Scientist: The target is a bacterial cytosolic protein. Its site spans two helical stretches and a loop, with nonpolar patches among charged residues.

Target sequence: MLNIEKIEDLSREQLIELLNIYAKNWLAHDGCWFLSIEEVEGIEKAMDYDREAWRKFTVVEAKRLIDFLQLGENSGIEGLAKALKFRLYSTLNEDKVEIIDEKTIRYYVKTCRVQAARRKKGLKDFPCKSVGIVEYSYFAKTIDDRFETKCLSCPPDINDNDYYCIWEFKLNLLKNHNLDII

Starting minibinder: GSRERRAVARIFRAMAERTRNPALRERAEELAERVEAGEMTLKETLEHLGRQLMLLSYEMDDPEEDDRAFEAVVAAGGLTPDEFRALIALAQ

The predicted pose of the binder on its target:
Amino acid sequence: MLNIEKIEDLSREQLIELLNIYAKNWLAHDGCWFLSIEEVEGIEKAMDYDREAWRKFTVVEAKRLIDFLQLGENSGIEGLAKALKFRLYSTLNEDKVEIIDEKTIRYYVKTCRVQAARRKKGLKDFPCKSVGIVEYSYFAKTIDDRFETKCLSCPPDINDNDYYCIWEFKLNLLKNHNLDII
Amino acid sequence: GSRERRAVARIFRAMAERTRNPALRERAEELAERVEAGEMTLKETLEHLGRQLMLLSYEMDDPEEDDRAFEAVVAAGGLTPDEFRALIALAQ
Repeated sequence: MLNIEKIEDLSREQLIELLNIYAKNWLAHDGCWFLSIEEVEGIEKAMDYDREAWRKFTVVEAKRLIDFLQLGENSGIEGLAKALKFRLYSTLNEDKVEIIDEKTIRYYVKTCRVQAARRKKGLKDFPCKSVGIVEYSYFAKTIDDRFETKCLSCPPDINDNDYYCIWEFKLNLLKNHNLDII
Repeated sequence: GSRERRAVARIFRAMAERTRNPALRERAEELAERVEAGEMTLKETLEHLGRQLMLLSYEMDDPEEDDRAFEAVVAAGGLTPDEFRALIALAQ
């Protein structure tokens, strides 16, 4: 038994460990919810709920990161790159952010914890693409509403075997102008 | 056949022994009995196997612990991880 009475007494190392525990707890709870629905109503219904949950949750996460990281409104490439590094899943997954140019970011997930576990057990890949479109599109637009999100590779449509999935975010500068082409 | 059903039942029971969750233990034991009794199709059996394996995986602290748990439970059915993955691939 650790001689600790409250969270404020934890060392930096213990706080980081506790953050990882919380991330694993969240992942397990999310997974238990999905699997409970899938068992009763099938995978398609479970995925419908998962997309709706992500549509709502990812906005909450992004807004908390905007405040925590002091990004401000429509912080563009720098804001999104920073926010992606502090998502809860970045604690769990092996990932990286790459700034391609002044309007383009790519986000690479080399190892997804859940999918790696599934693959090691011989289970089919979870078809993340339709959920990920919602998850990443709403996240990026919350950071800066000029972002357009594109899936470059994600089950079931894998285009790069070195990564579990790859997402691209582009600033659409025309969105912030009321351009009526006459 | 009955030999395959008994192997799968041992895997479910190994998961029941390993889980720290009483509800998951009870469920895994129930599934072991159902598969031995021939009460599940192959498709149903694999779906339940996959779910139970992932539920156990969520209890693990890291991927290495998960790998050891997976190896242990499939070994109870007389399989290596490679053999289990091959069996799953044939059934899908």

Colleague: Structures and outcomes here are computed, so every binding verdict is a prediction, not a measurement. In the binder's third helix, Y58 rests on target L27, A28 and G31, and M54 on target A117, R118 and L123. In its fourth, D66 and D67 form salt bridges with target K121 and K120, respectively.

Scientist: With that design as the reference, what does F70Q/I88V do?

Colleague: Predicted binding decreases. In the fourth helix, Q70 still meets target K121, while fifth-helix V88 settles against target G122 and L123. Binder R85 loses its hydrogen bond to the target's K120 backbone. Glutamine may also cover lysine's hydrocarbon stem less well than phenylalanine.

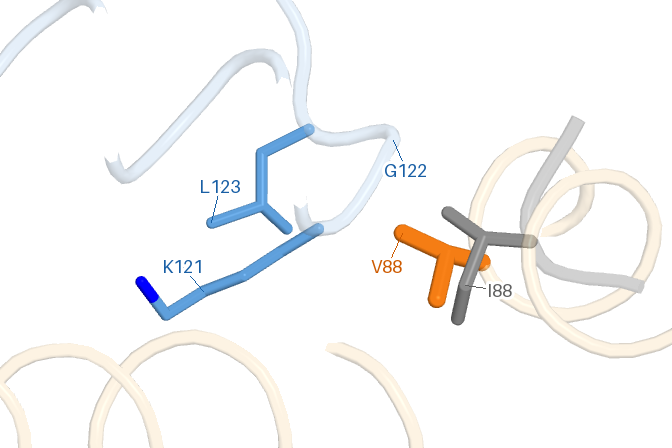
I88V beside target K121, G122 and L123, with the old side chain gray, the new orange and the target blue. Only one of the repeated predictions is pictured each time, with dashes for its possible hydrogen bonds; the text follows the consensus of the predictions, so the two can differ.

Scientist: Would you expect R51K/D61Q/D62W/F84R to bind less well?

Colleague: Yes, far weaker binding is expected. In the reference, third-helix R51 lies against target L35 and E39, and loop residue D61 hydrogen-bonds through its backbone to target K24 and R113. The variant cannot be placed reliably, so its contacts offer no explanation.

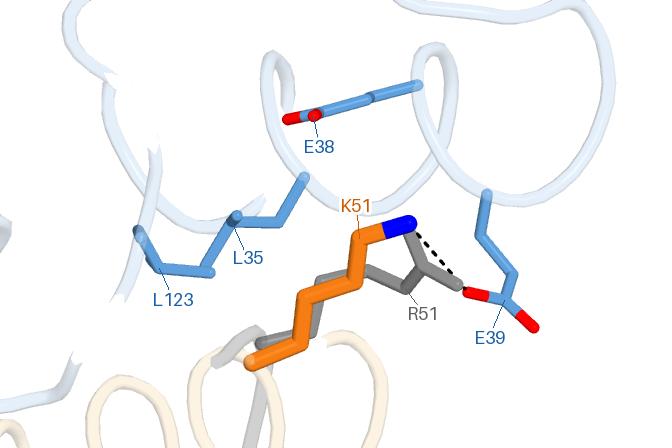
R51K with target L35, E38, E39 and L123.

Scientist: Does H48E/Y58L outperform the reference?

Colleague: No, it is predicted to underperform. Both changes sit in the third helix. E48 puts a negative charge near target E39, which histidine only grazed, and L58 lacks tyrosine's reach to target L27. Either could be costly.

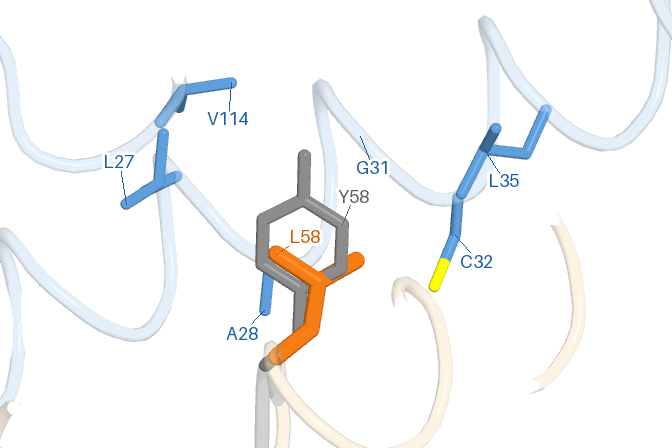
Y58L with target L27, A28 and G31.

Scientist: Is R51N/Y58V/R85N/I88H a gain, a loss or neutral?

Colleague: A large predicted loss. V58 meets target A28 and C32 but gives up L27 and G31, and fifth-helix N85 loses arginine's hold on target K120 through G122. N51 and H88 add hydrogen bonds to the target backbone, apparently too little compensation.

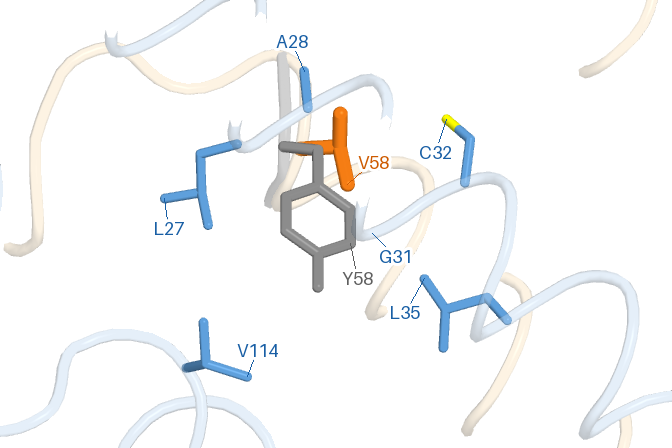
Y58V with target L27, A28, G31 and C32.

Scientist: Does R10A/M40L/L55V/V73A compromise binding?

Colleague: No, predicted binding improves, and this becomes the reference. Third-helix V55 only brushes target L35, where leucine sat firmly, and the other changed positions make no lasting target contact. Elsewhere, binder S57 and M60 gain hydrogen bonds to target K121 and R113, respectively. The binder may seat differently, but no single change can take the credit.

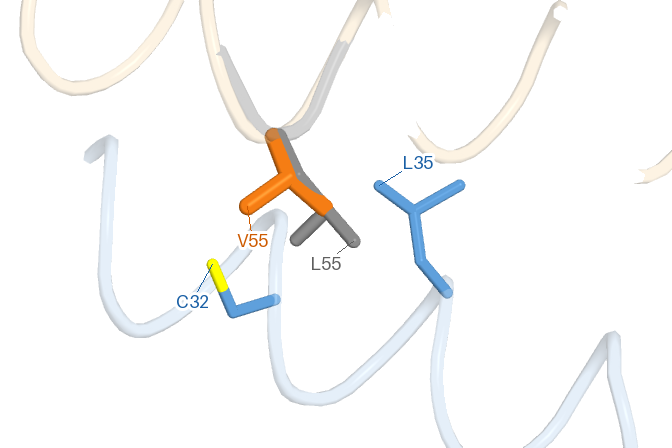
L55V with target C32 and L35.

Scientist: How does D62N/F70Q/I88F/Q92E affect binding?

Colleague: Predicted binding falls sharply. At the binder's tail, E92 loses glutamine's hydrogen bond and packing with target K124. Q70 gains a hydrogen bond to the target's K120 backbone while binder R85 loses its own. N62 and F88 keep similar contacts, so a loosened tail and fifth helix may contribute.

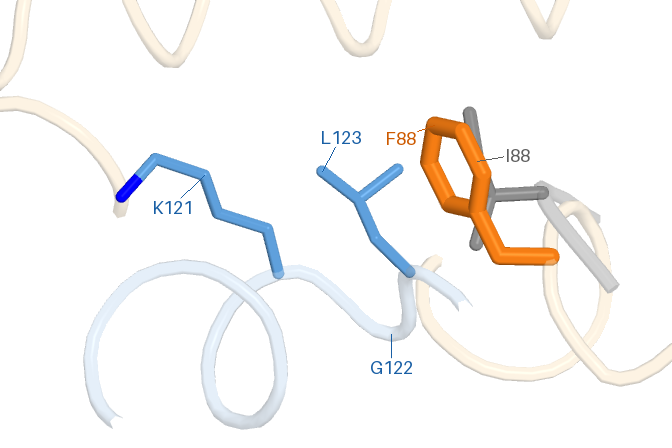
I88F with target K121, G122 and L123.

Scientist: Should we anticipate weaker binding from S57E/I88K?

Colleague: Yes, it is predicted to be much weaker. Third-helix E57 trades serine's hydrogen bond to target K121 for a salt bridge with target R113, while binder D61 loses its bond to that arginine and its salt bridge to target K24. K88 loses contact with target L123. A new charge pair may displace existing interactions.

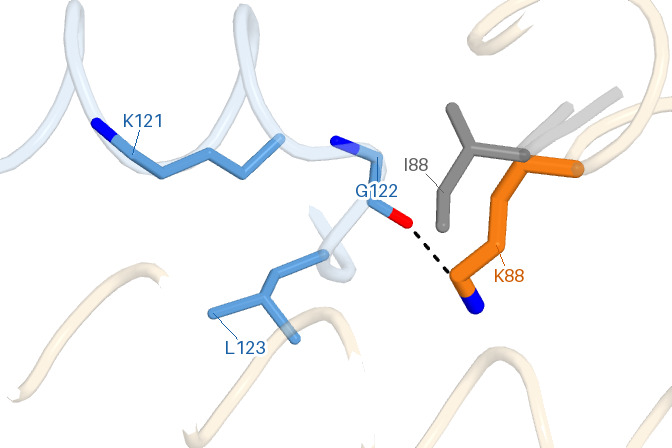
I88K with target K121, G122 and L123.

Scientist: Does E17R/H48R beat the reference?

Colleague: No, they are predicted to perform alike, so the reference stays. First-helix position 17 has no steady target contact either way. R48 loses histidine's contact with target E39, which seems dispensable.

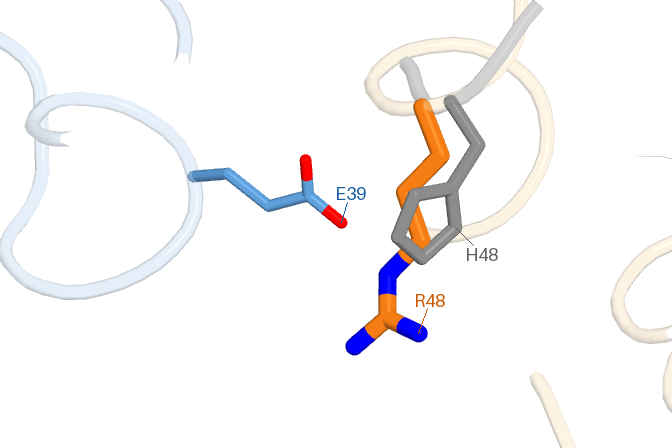
H48R with target E39.

Scientist: How would you label R27P/R51H/D61Q/F70L?

Colleague: A large predicted loss. P27 removes the salt bridge to target E39, and proline may distort the binder's second helix. Q61 keeps hydrogen bonding to target K24 but loses the charge pairing, along with its bond to target R113. H51 and L70 retain their partners.

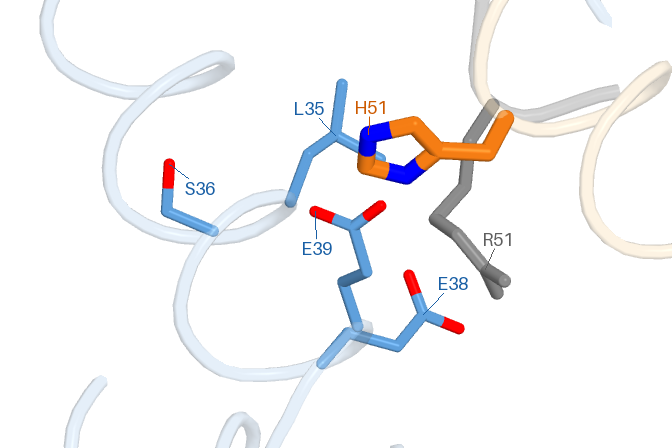
R51H with target L35, S36, E38 and E39.

Scientist: Does G1S/K43E hurt binding?

Colleague: No, it matches the reference in the prediction and is not carried forward. Neither the binder's first residue nor third-helix position 43 engages the target steadily, before or after.

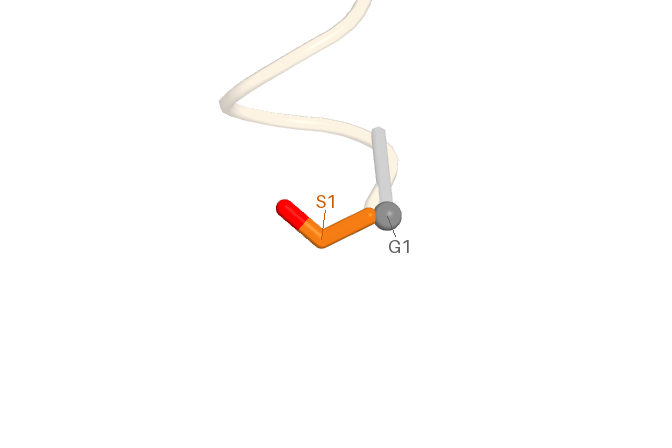
G1S, with no target residue near enough to draw.

Scientist: What is the impact of E33R/S57M?

Colleague: Predicted binding increases, making this the reference. M57 exchanges serine's hydrogen bond to target K121 for packing against target V114 and A117, and binder Y58 now reaches that valine too. Methionine plausibly suits this nonpolar patch, although second-helix R33, without a steady target contact, could help indirectly.

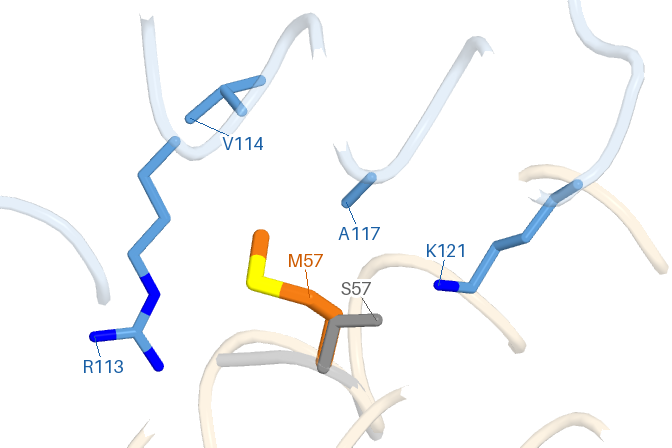
S57M with target R113, V114, A117 and K121.

Scientist: Would you expect L53Y/D62Y/R85M/Q92W to bind more weakly?

Colleague: Yes, far weaker binding is predicted, with no dependable pose. In the reference, third-helix L53 touches target K121, while R85 and Q92 hydrogen-bond to the target backbone. Methionine cannot replace arginine's bond, and the rings might crowd the interface, but that is conjecture.

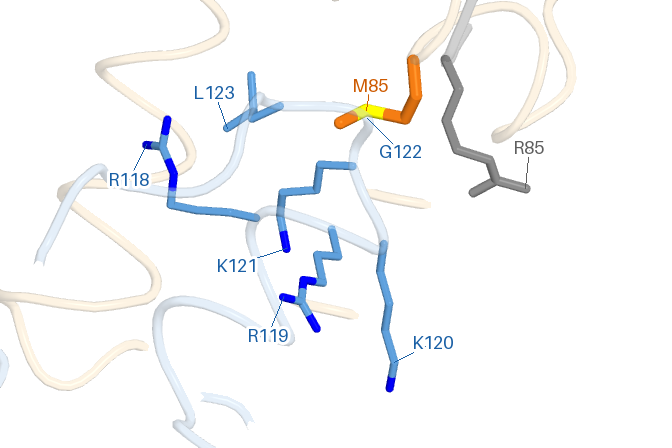
R85M, laid onto the earlier design's pose, with target R118 through L123.

Scientist: Does R51V/D62Y do better than the reference?

Colleague: No, it is predicted to do worse. V51 keeps arginine's partners, target L35 and E39, and loop position 62 still only skims the target. Binder M57 loses target A117, but other contacts form, so the cause is unclear.

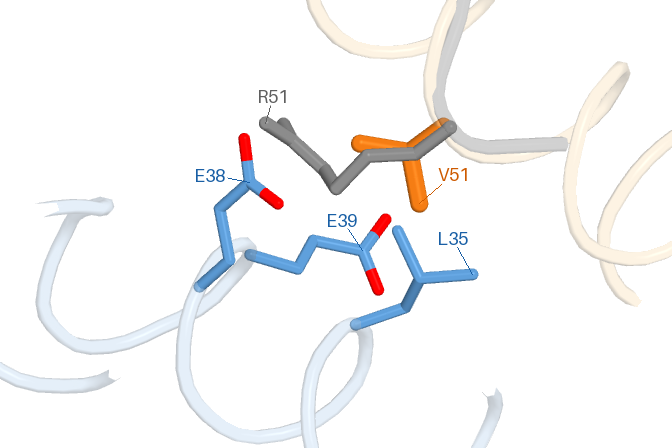
R51V with target L35, E38 and E39.

Scientist: Gain, loss or neutral for R51Y/Y58E/D66Q/Q92E?

Colleague: A large predicted loss, and the variant's placement is uncertain. Y58E puts a charge where a ring covered nonpolar target residues, and D66Q removes the charge paired with target K121. Both are plausible causes, though this trial isolates neither.

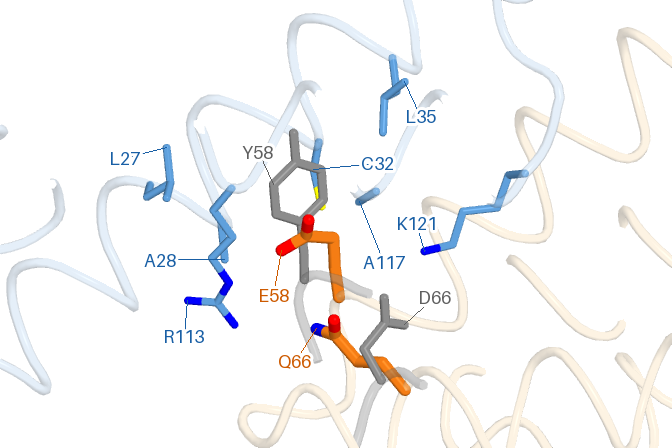
Y58E and D66Q with target residues including L27, A28, L35 and K121.

Scientist: Does M54P/Y58K/D61H/P63I compromise binding?

Colleague: Yes, severely in the prediction, and no reliable pose emerges. In the reference, M54 covers target V114, A117, R118 and L123. Proline there could disrupt the third helix, while K58 would bring charge to a nonpolar patch.

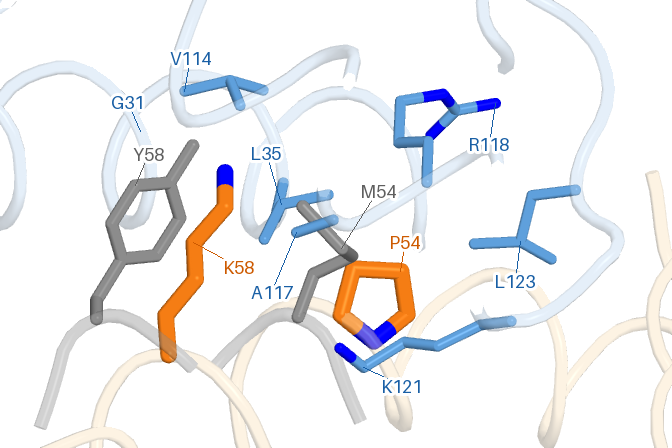
Y58K and M54P, laid onto the earlier design's pose, with target residues including G31, L35, V114 and R118.

Scientist: What does R5S/V55A/M57E/Y58F do?

Colleague: Predicted binding decreases. E57 and F58 both lose target V114. Glutamate again pairs with target R113 as binder D61 loses its bond there, suggesting competition. A55 still only grazes target L35, and first-helix S5 makes no lasting contact.

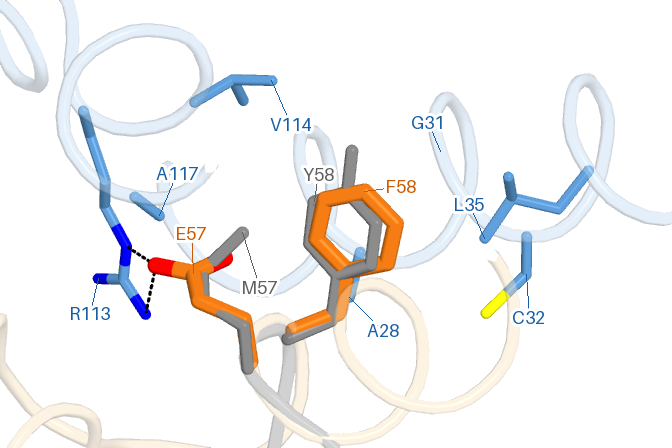
Y58F and M57E with target residues including L35, R113, V114 and A117.

Scientist: Is weaker binding anticipated for V55S/D66H?

Colleague: Yes, much weaker binding is predicted. H66 still touches and hydrogen-bonds to target K121, but the salt bridge is gone. That suggests the charge matters, though S55, still barely reaching target L35, could also destabilize its helix.

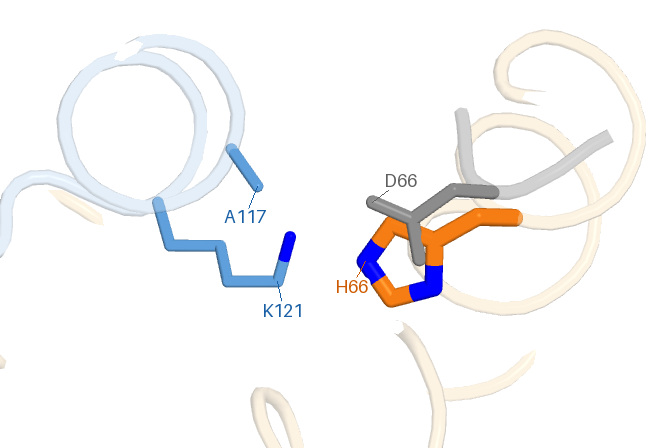
D66H with target A117 and K121.

Scientist: Which design comes out best overall?

Colleague: The one carrying R10A/M40L/L55V/V73A and E33R/S57M. It is predicted to bind better than the start, with a confidently modelled interface.

Final sequence: GSRERRAVAAIFRAMAERTRNPALRERAEELARRVEAGELTLKETLEHLGRQLMVLMYEMDDPEEDDRAFEAAVAAGGLTPDEFRALIALAQ

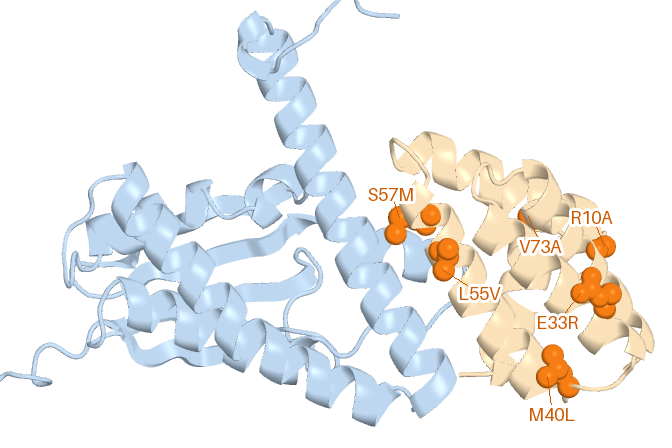
The final complex, with the target pale blue, the binder pale orange and side chains differing from the start as orange spheres.

Scientist: So what does this target want from a binder?

Colleague: The predictions favor a nonpolar face on the third helix: M54 and M57 against target V114 and A117, and the large ring of Y58 spanning target L27, A28, G31, L35 and V114. Around it they favor complementary charges, with binder R27 at target E39, D66 at target K121 and D67 at target K120. The backbone of binder M60 and D61 holds target R113. Binder F70 and I88 provide nonpolar cover along target K121 to L123, flanked by hydrogen bonds from binder R85 and Q92 to the target backbone.

They disfavor small or charged residues at binder position 58, glutamate at 57, loss of the acids at 61 and 66, and prolines within the contacting helices. Because every trial combines changes, each of these preferences remains an inference.